The antibody Fv covered a strongly basic patch on a DUF2325 domain-containing protein from Marispirochaeta. The patch was formed mainly by helices bearing lysines, an arginine and a tyrosine, with a strand at its edge.

Target sequence: MKIVIAGGIKSMERQYKELSRQHGAKCTLFNRNVPDLAKRIRNANAVIVFTNEVSHKMASNCSKTCKKYSICIRRLSSSSMCKLEQALTEIVSNQKSA

Starting design: VH: QVQLVQSGAEVQKPGASVKVSCKASGYTFTDYPMNWVRQATGQGLEWMGWMIPEIGRTGYAQKFQGRVTLTRNTSISTAYMELTSLRSEDTAVYYCATGAGDKDDPDGPLAYWGQGTLVTVSS VL: DIQLTQSPSSLSASVGDSVTITCRASQGISNFLAWYQQRPGKVPEVLIYAASKLQSGVPSRFSGSGSGTDFTLTISSLQPEDVATYYCQKNVGIPWTFGQGTRLEIK

Residues are numbered sequentially along each chain; those marked VH or VL belong to the antibody, and all others to the target. Every structure and every effect on binding described here came from computational prediction, with nothing measured.

At the outset, the VH loops lay against Lys2, Ala38, Lys39, Arg42 and Asn43, while both antibody chains met the stretch containing Lys64, Lys67, Lys68 and Tyr69. Each mutant was compared with the reference, meaning the best design so far, initially the starting one.

## Mutant 1: VH position 106

The first substitution was VH proline 106 to arginine, in CDR-H3. The proline rested against Ala38, and its backbone hydrogen-bonded to Lys68. The mutant was predicted to bind far more weakly. It could not be placed reliably on the target, perhaps because a rigid loop residue had given way to a flexible cation near Lys39 and Arg42.

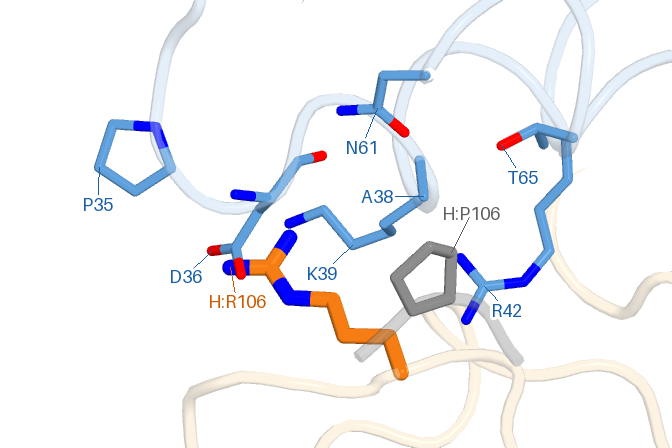
VH proline 106 to arginine, overlaid on the reference pose, with the old side chain gray, the new one orange and target residues, including Ala38, Lys39 and Arg42, blue. Only one of the repeated predictions is pictured each time, with dashes for its possible hydrogen bonds; the text goes by what most predictions agree on, which may be fewer bonds.

## Mutant 2: VH position 106

The same residue, which lay beside Ala38 and Lys68, was next changed from proline to lysine. This mutant came out far behind in the prediction, again without a dependable binding geometry. Since both replacements removed the ring and added positive charge, loop flexibility and repulsion could not be separated as causes.

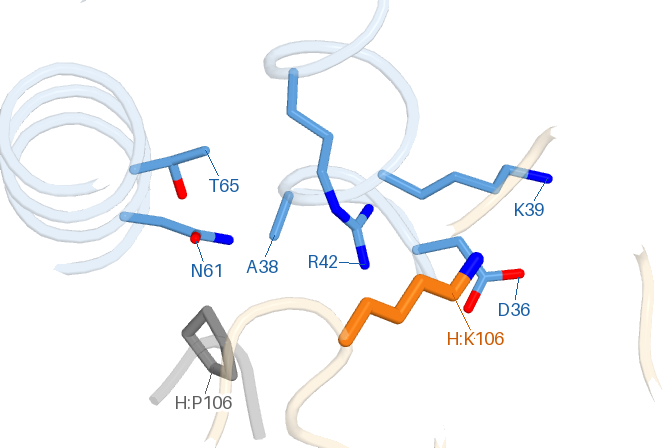
VH proline 106 to lysine, overlaid on the reference pose near Ala38, Lys39 and Arg42.

## Mutant 3: VL position 91

In CDR-L3, VL asparagine 91 to tyrosine altered a residue that only grazed Lys68. By the model, the mutant was much less likely to bind. No trustworthy complex emerged to explain this, although the large ring may have crowded the loops around Lys68.

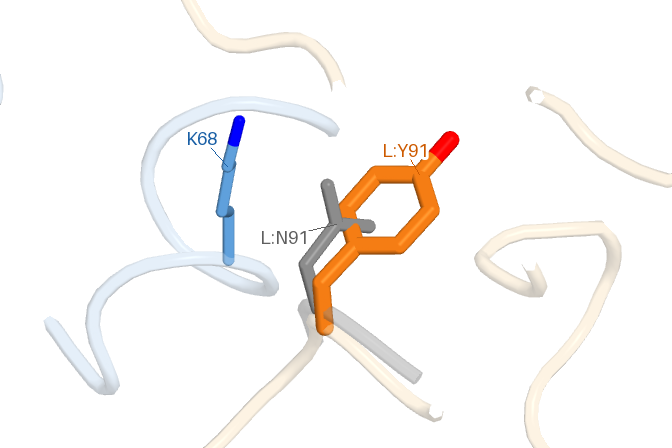
VL asparagine 91 to tyrosine, shown with Lys68.

## Mutant 4: VL position 93

VL glycine 93 to arginine added a side chain where the CDR-L3 backbone hydrogen-bonded to the backbone of Lys67 and Lys68. The mutant was expected to be a weaker binder, and its placement was uncertain. A long, positive side chain was probably ill suited to such close approach to these lysines.

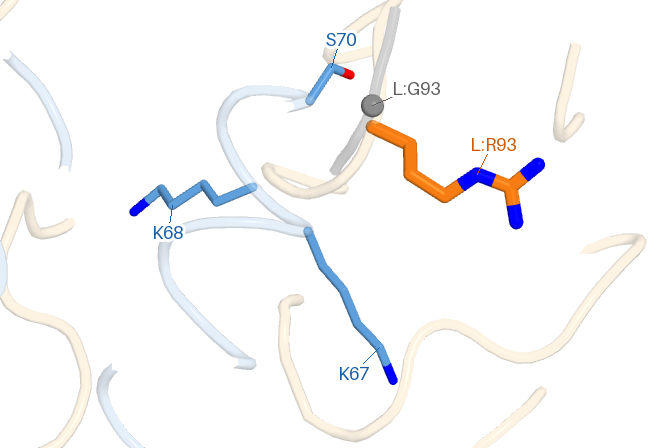
VL glycine 93 to arginine, beside Lys67, Lys68 and Ser70.

## Mutant 5: VH position 99

VH glycine 99 to glutamate changed a CDR-H3 residue that had no consistent contact with the target. The mutant was predicted to bind far more tightly and became the reference.

The new carboxylate formed a salt bridge with Lys68 and a hydrogen bond with Tyr69, and VH Arg57 gained a hydrogen bond to the Ser70 backbone. Glutamate apparently had the reach and charge to turn an idle position into a partner for the center of the patch.

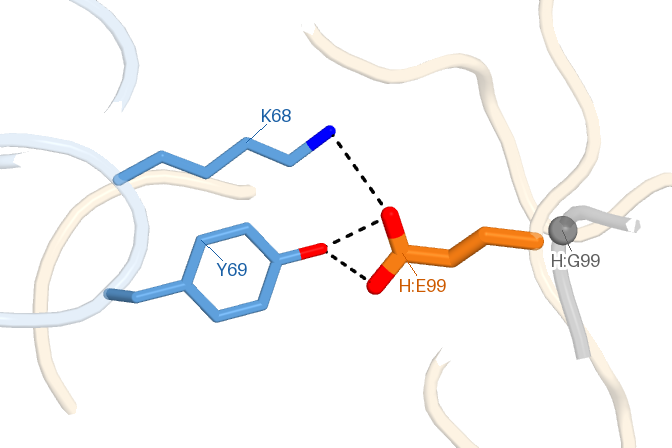
VH glycine 99 to glutamate, with Lys68 and Tyr69.

## Mutant 6: VL position 96

VL tryptophan 96 to glycine removed a CDR-L3 ring that lay against Lys68 and Tyr69. The prediction put this mutant behind the reference. Glycine made no lasting contact, and Lys67 lost both its packing with VL Phe32 and its backbone hydrogen bond with VL Gly93. The ring thus seemed to support its neighbors as well as covering the target.

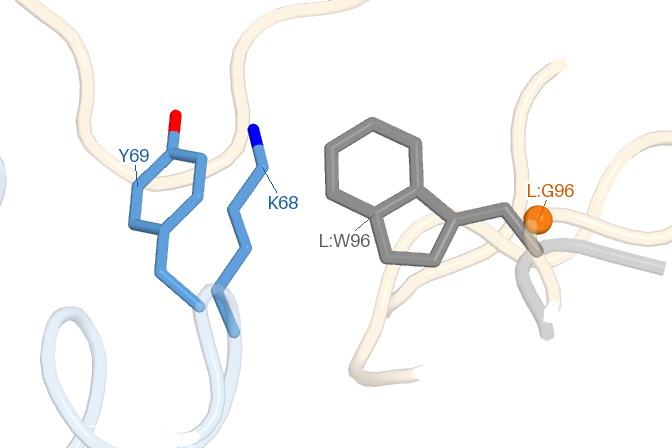
VL tryptophan 96 to glycine, next to Lys68 and Tyr69.

## Mutant 7: VL position 92

VL valine 92 to serine replaced a side chain nestled against Lys67 and Lys68. Predicted binding was about the same, so valine stayed. Serine merely brushed Lys67, and the hydrogen bonds from VH Arg57 to Ser70 and from VL Gly93 to Lys68 disappeared. Evidently the interface could absorb these losses.

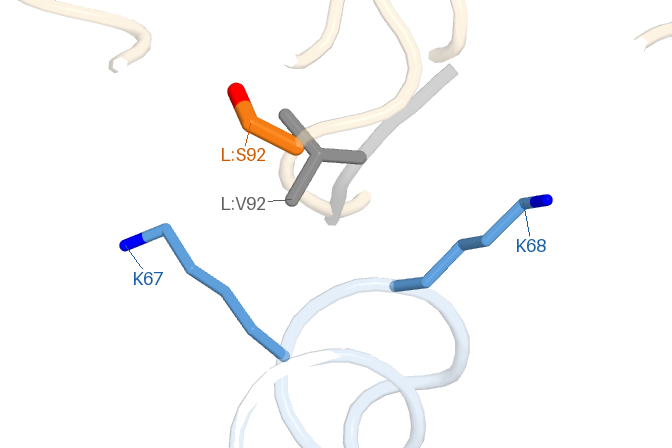
VL valine 92 to serine, alongside Lys67 and Lys68.

## Mutant 8: VL position 30

VL serine 30 to aspartate concerned a CDR-L1 residue with no regular partner on the target. The mutant came out level in the prediction and was not kept. Aspartate did form a salt bridge with Lys67, but ion pairs at the rim of an interface often do little more than repay the cost of displacing water, which may have been the case here.

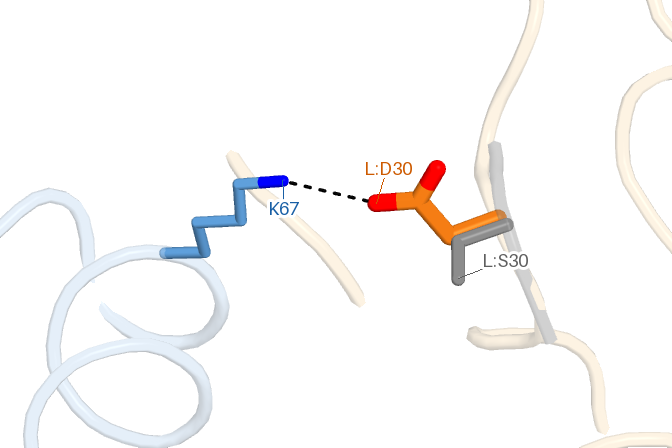
VL serine 30 to aspartate, shown with Lys67.

## Mutant 9: VH position 54

In CDR-H2, VH glutamate 54 to leucine changed a residue that leaned on Asn43 in the reference. The model found the mutant about as likely to bind, and glutamate was retained. Leucine made the same contact, suggesting that charge mattered little here.

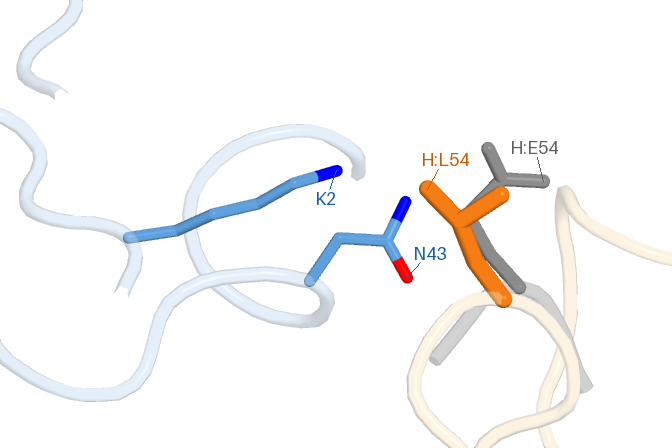
VH glutamate 54 to leucine, near Lys2 and Asn43.

## Mutant 10: VH position 32

VH tyrosine 32 to lysine exchanged a CDR-H1 ring that was in marginal contact with Arg42. The mutant was expected to be neither a stronger nor a weaker binder, and the reference stood. Lysine brought a like charge close to Arg42, and VH Arg57 lost its bond to Ser70. The contacts did not explain why this was tolerated.

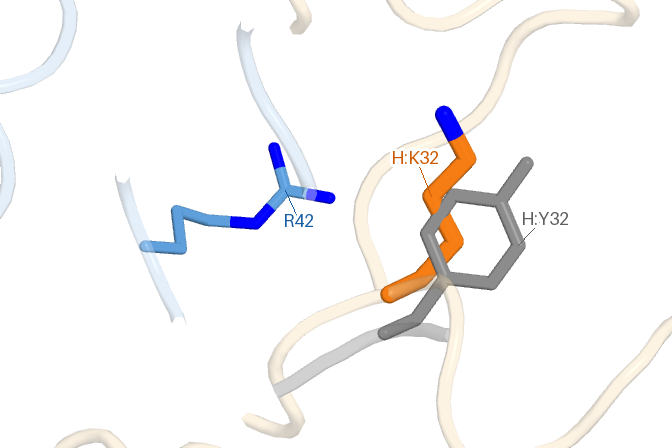
VH tyrosine 32 to lysine, beside Arg42.

## Mutant 11: VL position 93

VL glycine 93 to serine returned to the residue whose backbone paired with Lys67 and Lys68. This mutant was predicted to bind about as tightly as the reference and was set aside. Serine kept only a faint contact with Lys67, and the bond from VH Arg57 to Ser70 was lost. Glycine therefore appeared dispensable, and arginine's earlier cost probably reflected its size or charge, though that test had lacked VH Glu99.

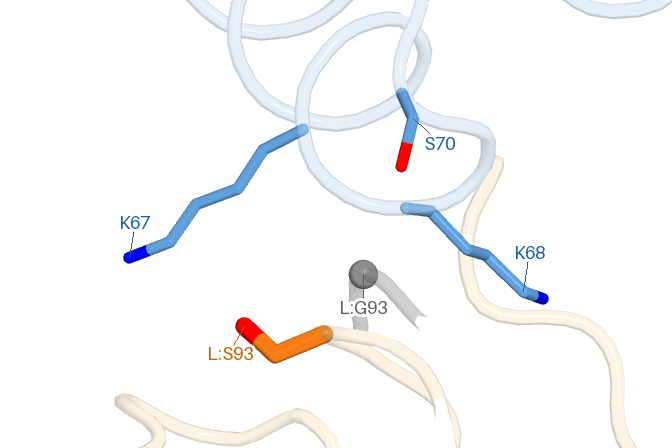
VL glycine 93 to serine, with Lys67, Lys68 and Ser70.

## Mutant 12: VH position 55

VH isoleucine 55 to asparagine made a CDR-H2 residue that rested on Asn43 polar. The prediction was essentially unchanged, and isoleucine remained. Asparagine scarcely reached Asn43, while VH Asp107 gained packing against Lys64. In this background, a polar side chain of similar size seemed sufficient.

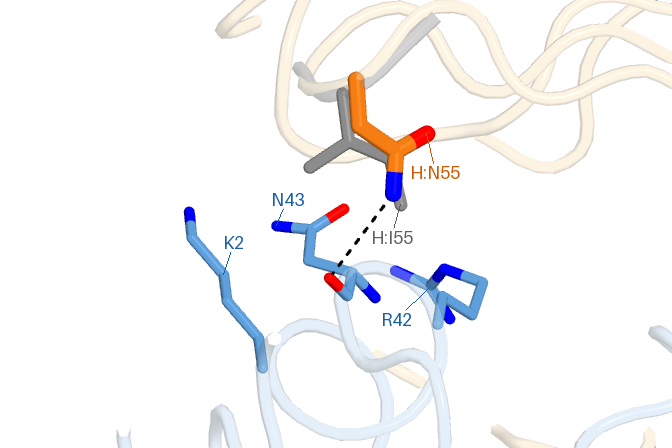
VH isoleucine 55 to asparagine, near Lys2, Arg42 and Asn43.

## Mutant 13: VH position 50

VH tryptophan 50 to arginine replaced the CDR-H2 ring that lay against Tyr69. The mutant was expected to be a much weaker binder, and the model could not settle on a complex. The substitution probably cost Tyr69 an aromatic partner while pushing positive charge toward a basic surface.

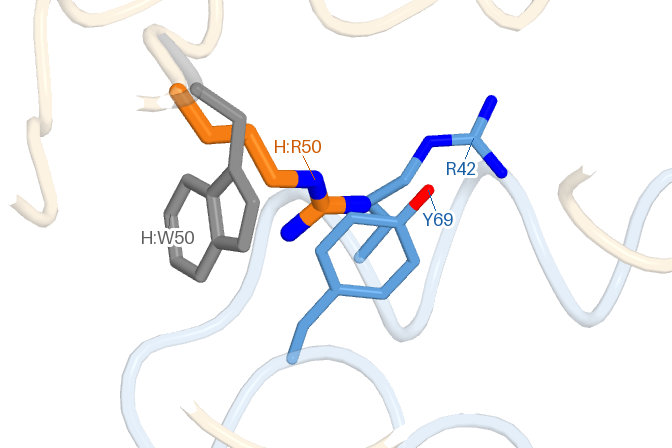
VH tryptophan 50 to arginine, overlaid on the reference pose with Arg42 and Tyr69.

## Mutant 14: VH position 52

VH isoleucine 52 to glutamine altered another CDR-H2 residue in contact with Tyr69. The mutant came out ahead in the prediction and became the reference, with VH Glu99 still in place.

Glutamine hydrogen-bonded to Asn43, and the surrounding contacts shifted. VH Ile55 reached Ala44, VH Arg57 settled against Ile71, and the backbone of VL Ile94 bonded to Ser70, while VH Pro33 left Arg42 and VL Phe32 left Lys67. The gain plausibly came from pairing two amides together with this closer fit to the target's loops.

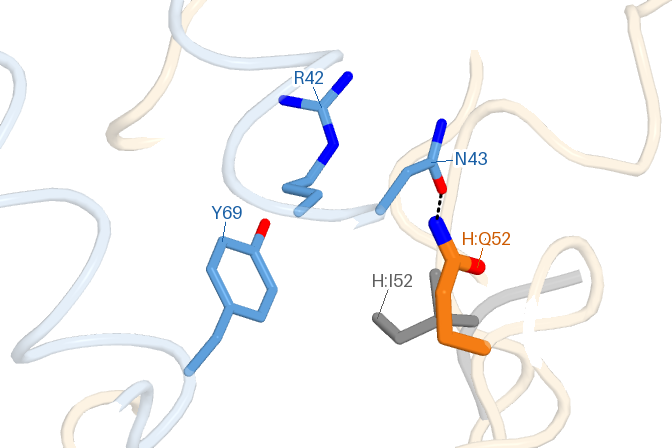
VH isoleucine 52 to glutamine, among Arg42, Asn43 and Tyr69.

## Mutant 15: VH position 99

VH glutamate 99 to tryptophan replaced the residue that formed a salt bridge with Lys68 and both hydrogen-bonded to and lay against Tyr69. By the model, binding became far less likely, and no reliable arrangement was found. Tryptophan could not supply the ion pair and may have been too bulky, so filling the space left by the original glycine was apparently not enough.

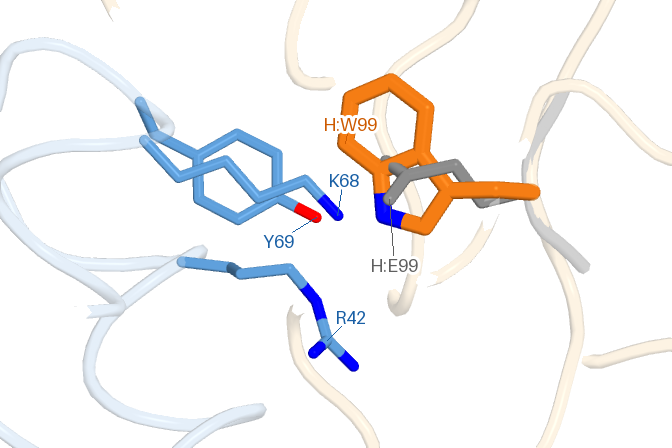
VH glutamate 99 to tryptophan, overlaid on the reference pose beside Arg42, Lys68 and Tyr69.

## Mutant 16: VH position 31

VH aspartate 31 to serine changed a CDR-H1 residue that lay against Lys39, formed a salt bridge with it, and bonded to Arg42 through its backbone. The mutant was expected to be an equally strong binder and was not adopted. Serine kept only the backbone bond, and VH Arg57 left Ile71, but a new salt bridge between VH Asp104 and Arg42 may have compensated.

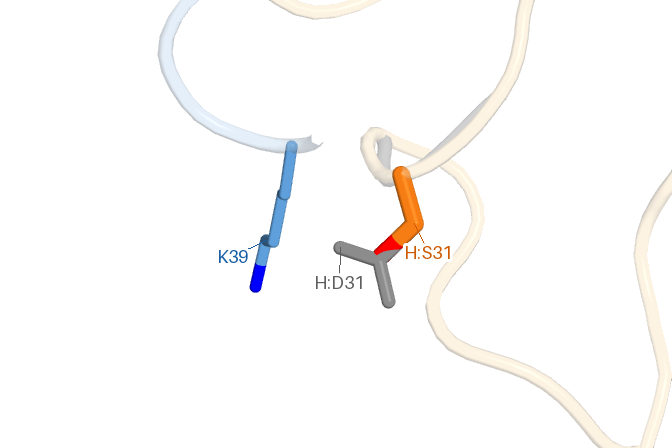
VH aspartate 31 to serine, shown with Lys39.

## Mutant 17: VH position 55

VH isoleucine 55 to glycine removed a side chain that by now touched Lys2, Asn43 and Ala44. The mutant was predicted to bind more weakly. Glycine held no steady contact and VH Arg57 left Ile71, losses evidently not offset by VH Glu54 bonding to Asn43 or VH Asp104 meeting Pro35. Given the tolerance of asparagine in the earlier background, the position seemed to need some side-chain bulk, though not necessarily a hydrophobic group.

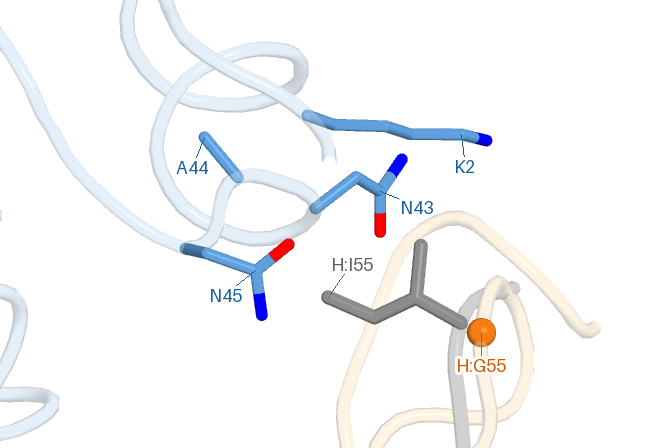
VH isoleucine 55 to glycine, near Lys2, Asn43, Ala44 and Asn45.

## What the target wanted from a binder

The best design overall was mutant 14, which carried VH glycine 99 to glutamate and VH isoleucine 52 to glutamine. Its interface was modelled with confidence, and it was predicted to bind far more tightly than the starting design.

Final design: VH: QVQLVQSGAEVQKPGASVKVSCKASGYTFTDYPMNWVRQATGQGLEWMGWMQPEIGRTGYAQKFQGRVTLTRNTSISTAYMELTSLRSEDTAVYYCATEAGDKDDPDGPLAYWGQGTLVTVSS VL: DIQLTQSPSSLSASVGDSVTITCRASQGISNFLAWYQQRPGKVPEVLIYAASKLQSGVPSRFSGSGSGTDFTLTISSLQPEDVATYYCQKNVGIPWTFGQGTRLEIK

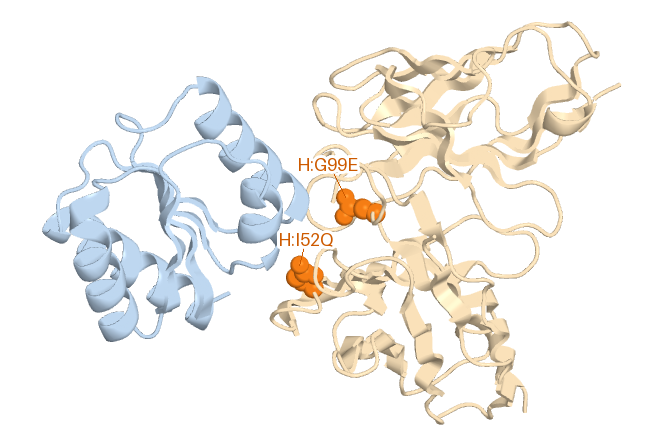
The final complex, with the target pale blue, the binder pale orange and side chains that differ from the start as orange spheres.

The predictions favored an interface centered on Lys68 and Tyr69, with glutamate at VH 99 engaging both and tryptophans at VH 50 and VL 96 packed around them. They also favored proline at VH 106, whose backbone bonded to Lys68. Near Asn43, they preferred glutamine's hydrogen-bonding amide at VH 52 and a side chain of moderate size at VH 55.

Charge complementarity depended on location: adding a salt bridge to Lys67 or removing one from Lys39 made little predicted difference, and VH 32, VH 54 and VL 92 each accepted a quite different residue. The predictions argued against positive side chains at VH 50, VH 106 and VL 93, large rings at VH 99 and VL 91, and glycine at VH 55 or VL 96.